# Tuning a minibinder against a putative Pseudomonas metalloprotease

The starting design was a 70-residue, three-helix minibinder that sat around a loop and the neighbouring strands of a putative metalloprotease from Pseudomonas. All structures and binding outcomes here were computed, not measured.

Target sequence: MSSVQSLPNGGTWTRPENSLPVLRGTDARERLNARPDEASVLVGGGGSDQLVGARGANTFKYEHFTDSTSNDPDTIFNFNPREDKVDLSGMVKNNKIKIIHIRPRAPAEVGDVQLKHSPFGWSTLDMKVNAQGPNFSIRIDNVKLLADHVKFFS

Starting binder: MNKSKSMSEFERDWKEMKELAFKLSDEEAFEALKKFYKKYEKFLKNNPDIESILKMLLKNFKEYLKEIKQ

Predicted structure:
Amino acid sequence: MSSVQSLPNGGTWTRPENSLPVLRGTDARERLNARPDEASVLVGGGGSDQLVGARGANTFKYEHFTDSTSNDPDTIFNFNPREDKVDLSGMVKNNKIKIIHIRPRAPAEVGDVQLKHSPFGWSTLDMKVNAQGPNFSIRIDNVKLLADHVKFFS
Amino acid sequence: MNKSKSMSEFERDWKEMKELAFKLSDEEAFEALKKFYKKYEKFLKNNPDIESILKMLLKNFKEYLKEIKQ
């Protein structure tokens, strides 16, 4: 049986039958905290969000490039590279992107992805998803993000 | 001398500088780090382990900027 729990900020916590629980925000700027000791999916929605991982496998999922842009990116905290994932497969599918190119320099063409690891210890993923408008962008605290940590395709 | 007050000020300002830098361009973040180092230059001379860490960070950031420009 699936269940839905409304959160004070207007978001939801959903327990779909036979799938991971989903913590979903709104289009406002939010801080979403994963529940510890439970695998879950975090979906920030619009606005520049703070998404905070916990013990247990957490999936940070993005369906639309406008939910986290280079102008106002989300920040992910407590990302555990051994069990956590960034899931961009919905976004990639929604924009009909067939080929992904991981590059050291700024994205030039749709499907280009830049992964940077700042000497301050955070990573940035920047991706050109649409020929117009800003790139999709996320910042991830205190981890070197590798392509293996990111799901691009279903 | 009150070393714990100076350490507390350093730690607070370091955290604030990193939080700001997280939202800046890489070049602007490097400039913020250099300004921070200059501001705390005397403190760092009295705390050589911390000084070594920040010197290495400045060096690594300079190399990082070269790498991402390619």

The interface centred on the target's loop residue F120, which was surrounded by binder W14, M17, K18 and A21 from helix 1, L33 from helix 2, and L57 and F61 from helix 3. Binder F22 rested against target T75, W122 and R139, while binder Y64 lay along target K116 through P119. Binder D26 formed a salt bridge with target K116.

Each variant was made from the best design so far, called the parent sequence.

## 1. L57->M and Q70->Y

Together, L57->M and Q70->Y left predicted binding about unchanged, and neither was kept. In helix 3, leucine had touched target P119 and F120, whereas methionine reached only F120, suggesting some tolerance for a flexible hydrophobic replacement. The binder's last residue only grazed target R105, whether glutamine or tyrosine.

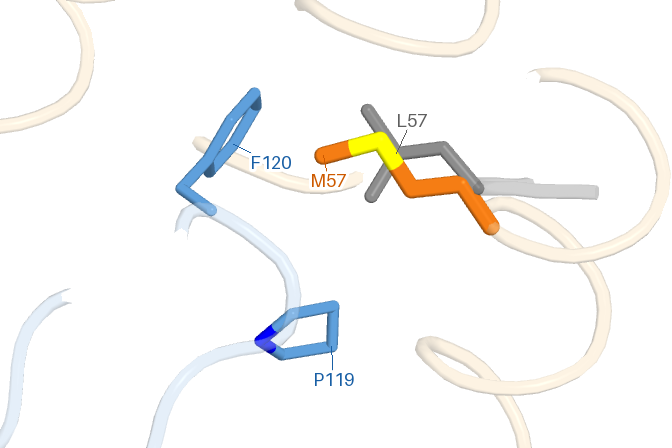
L57->M, with the old side chain in gray, the new one in orange, and target P119 and F120 in blue. Only one of the repeated predictions is pictured each time, with dashes for its possible hydrogen bonds; a bond that most other predictions lack is treated as absent in the text.

## 2. N60->R and F61->A

The variant with N60->R and F61->A was a far poorer predicted binder and could not be placed reliably on the target. In helix 3, F61 had pressed against target P119 and F120, while N60 only brushed P119. Removing the ring probably took away important nonpolar surface, though the arginine may also have contributed.

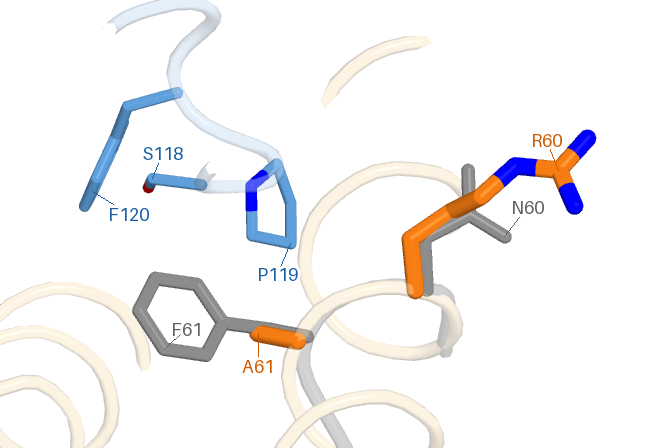
F61->A and N60->R overlaid on the parent's pose, beside target S118, P119 and F120.

## 3. M17->R and Y64->F

M17->R with Y64->F was predicted to weaken binding greatly. No dependable binding mode emerged. Arginine brought a charge to a position that had met the nonpolar ring of target F120, and phenylalanine removed the hydroxyl from the tyrosine along target K116 through P119. The charge seems the likelier problem, but neither mutation was tested alone.

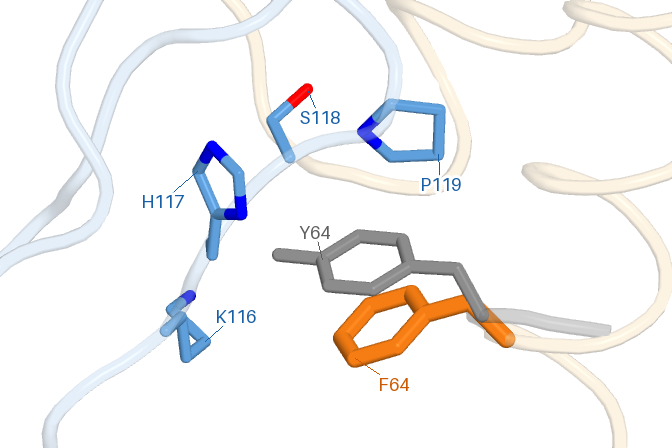
Y64->F superimposed on the parent's pose, alongside target K116 through P119.

## 4. F22->I and Y64->D

Combining F22->I and Y64->D gave a variant that underperformed severely in silico, with its placement uncertain. Two aromatic rings disappeared at once, one from target T75, W122 and R139 and the other from target K116 through P119. A branched aliphatic group and a short carboxylate probably could not cover those surfaces.

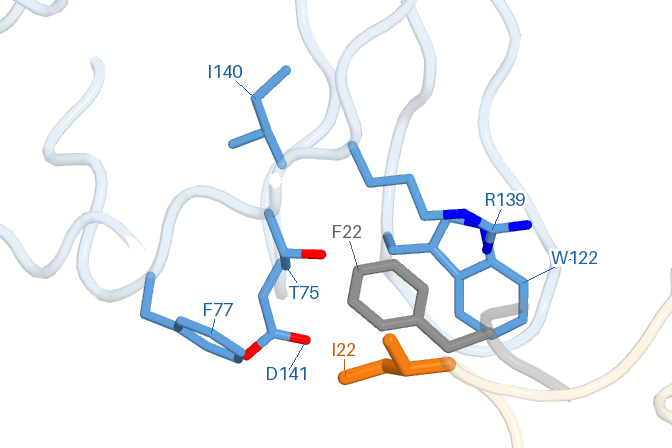
F22->I among target T75, F77, W122 and R139.

## 5. F22->H and A29->V

F22->H plus A29->V was expected to reduce affinity sharply, and the complex was poorly defined. Histidine kept a ring at the position facing target W122, but a smaller, more polar one. In helix 2, A29 had been just within reach of target F120, so valine may have crowded that spot.

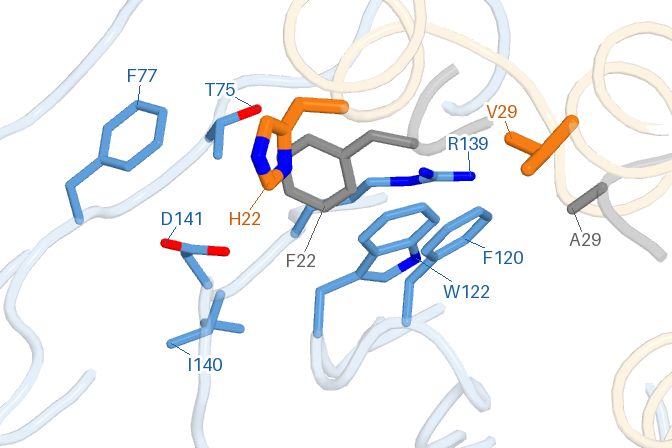
F22->H and A29->V near target T75, F120, W122 and R139.

## 6. R12->K and K23->Y

With R12->K and K23->Y, the design was a far better predicted binder and became the parent sequence. Both positions lie in helix 1, and neither had held a steady target contact. K12 still had none, but Y23 settled against target T75, and binder K18 gained a hydrogen bond to the backbone of target F120. The tyrosine plausibly helped by widening the interface, although its effect was not isolated.

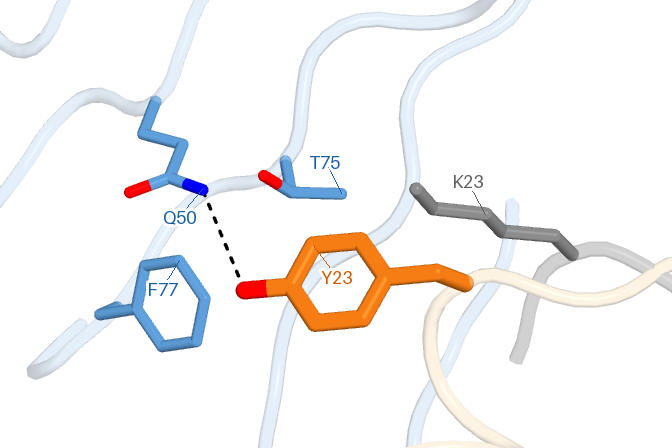
K23->Y beside target Q50, T75 and F77.

## 7. F61->I

On its own, F61->I was predicted to weaken binding greatly. The binder no longer had a trustworthy position on the target. Since isoleucine is also hydrophobic, target P119 and F120 appeared to need something more specific, probably the reach and flat face of the phenyl ring.

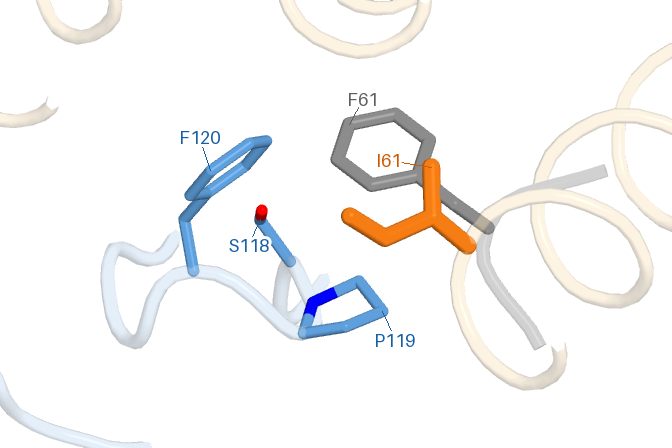
F61->I next to target S118, P119 and F120.

## 8. A21->V

A21->V made a much poorer predicted binder. Valine in helix 1 still contacted target F120 and W122, as alanine had, but binder K18 lost its hydrogen bond to the F120 backbone. The extra methyl groups may have nudged the helix away from a close fit.

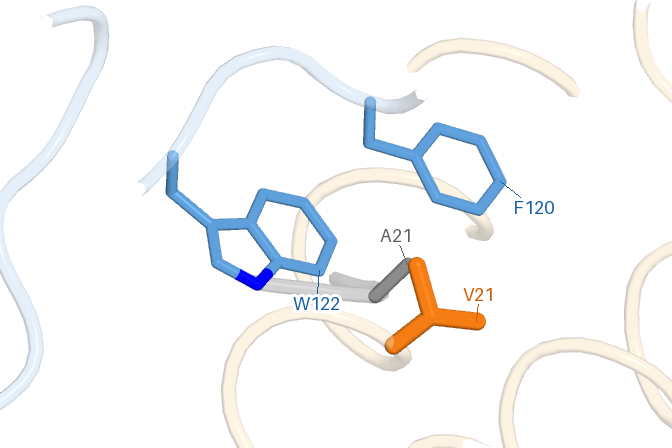
A21->V against target F120 and W122.

## 9. K42->D and F61->Y

The K42->D and F61->Y variant underperformed the parent sequence in silico. Position 42 in helix 2 had no lasting target contact before or after. Y61 still met target P119 and F120, but binder K18 lost its hydrogen bond to F120, and the backbone of binder L24 lost one to target R139. Accommodating the hydroxyl may have shifted the binder, though the charge reversal could also have mattered.

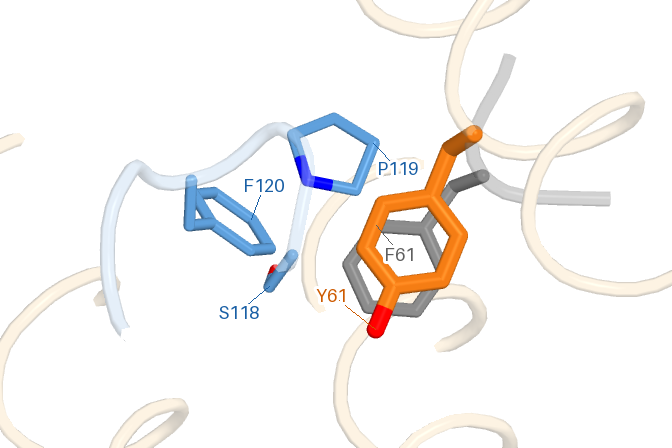
F61->Y with target S118, P119 and F120.

## 10. L33->M

A large drop in affinity was expected from L33->M, and no reliable complex was obtained. Leucine had formed helix 2's part of the pocket around target F120. Methionine is longer and more flexible, so the compact, branched shape probably mattered here.

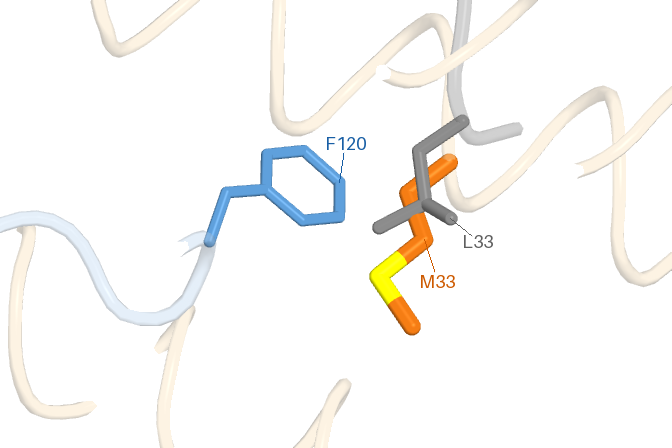
L33->M beside target F120.

## 11. Y23->W and F61->L

Y23->W paired with F61->L underperformed by a wide margin in silico, leaving the binding mode unresolved. Tryptophan put a bulkier ring at the position touching target T75, while leucine removed the aromatic face from target P119 and F120. The result echoed F61->I, so it says little about tryptophan alone.

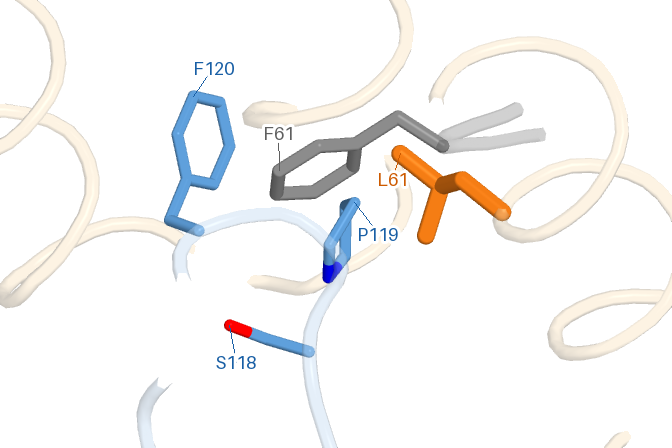
F61->L near target S118, P119 and F120.

## 12. A21->Q and L57->M

Introducing A21->Q and L57->M produced a far poorer predicted binder with no convincing placement. L57->M had seemed tolerable in variant 1, which points toward the glutamine. As with valine, there was probably too little room beside target F120 and W122.

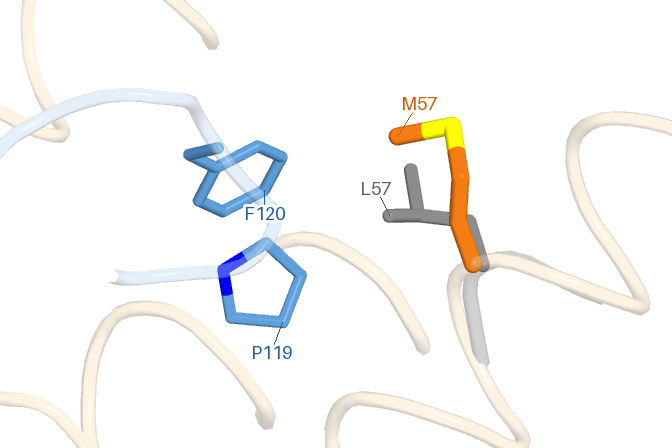
L57->M laid onto the parent's pose, with target P119 and F120.

## 13. E11->K and D49->K

E11->K and D49->K were together expected to enhance affinity, and both joined the parent sequence. Neither position 11 in helix 1 nor position 49 in helix 3 touched the target consistently, before or after, so the contacts do not explain the gain. Replacing two acids with lysines might have altered longer-range electrostatics or the binder's own stability.

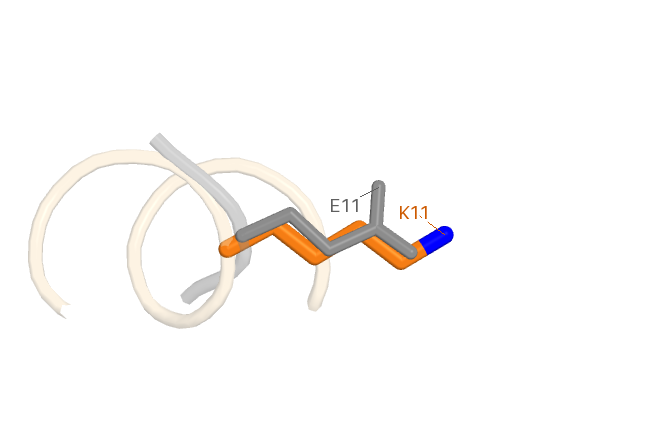
E11->K, with no target residue near enough to be drawn.

## 14. D26->P and L57->F

Binding was predicted to weaken drastically with D26->P and L57->F, and the binder's position became uncertain. In the parent sequence, D26 in helix 2 formed salt bridges with both target K116 and R139, which proline cannot do. Phenylalanine also added bulk at the position facing target P119 and F120, so either mutation could have been responsible.

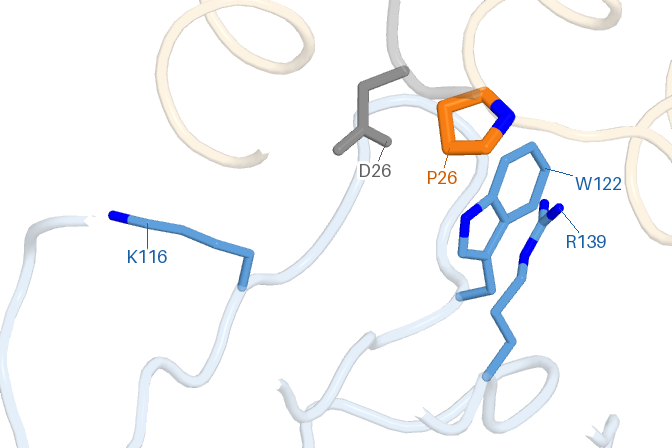
D26->P with target K116, W122 and R139.

## 15. W14->F

The single mutation W14->F outperformed the parent sequence in silico and was carried forward. Tryptophan in helix 1 had leaned on target F120, whereas phenylalanine only skimmed it. Reduced contact does not itself explain the gain, but the smaller ring may have let neighbouring side chains fit better.

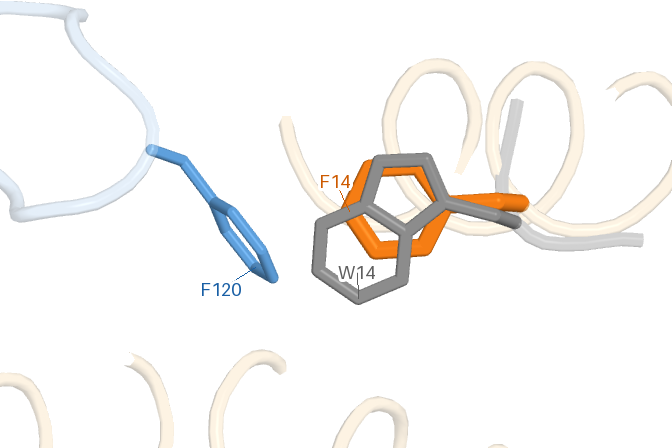
W14->F next to target F120.

## 16. Y23->D and A29->F

Y23->D with A29->F was a much poorer predicted binder, lacking any well-defined complex. In the parent sequence, Y23 rested on target T75 and hydrogen-bonded to target Q50, a combination aspartate is probably too short to reproduce. A29 lightly touched target F120 and W122, where a phenyl ring may not have fitted.

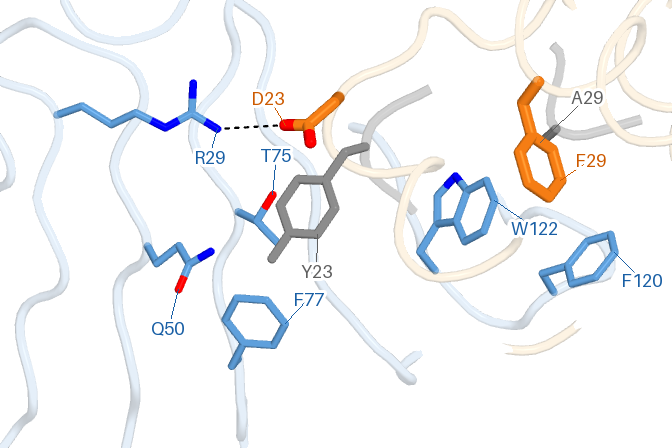
Y23->D and A29->F amid target Q50, T75, F120 and W122.

## The resulting design

The best design was variant 15, a far better predicted binder than the start, with a confidently modelled interface. It carried E11->K, R12->K, W14->F, K23->Y and D49->K.

Final binder: MNKSKSMSEFKKDFKEMKELAFYLSDEEAFEALKKFYKKYEKFLKNNPKIESILKMLLKNFKEYLKEIKQ

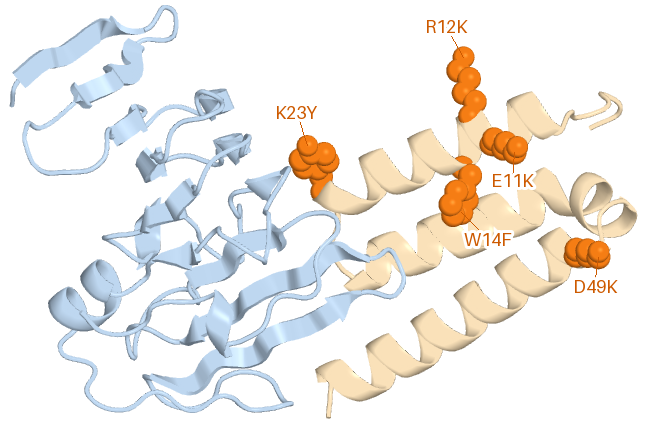
The final complex, with the target in pale blue, the binder in pale orange, and side chains that differ from the start as orange spheres.

## What this target wants from a binder

The predictions favored a snug, largely nonpolar pocket around target P119 and F120, built from binder M17, K18, L33, L57 and F61, with K18 also hydrogen-bonding to the target's backbone. Shape appeared critical: phenylalanine was preferred at binder position 61, leucine at 33 and a small alanine at 21. At 14, phenylalanine was favored over tryptophan.

Along the target's strands, the favored designs kept aromatic rings: binder F22 against target T75, W122 and R139, binder Y23 against target Q50 and T75, and binder Y64 along target K116 through P119. They also kept the acidic binder D26 paired with target K116 and R139. Evidence for these positions, and for the lysines at 11 and 49, came only from paired mutations.

The predictions argued most directly against enlarging binder A21 or making seemingly conservative hydrophobic swaps at L33 and F61. More tentatively, they disfavored a charge at 17, extra bulk at 29, and loss of the acid at 26 or the aromatics at 22, 23 and 64.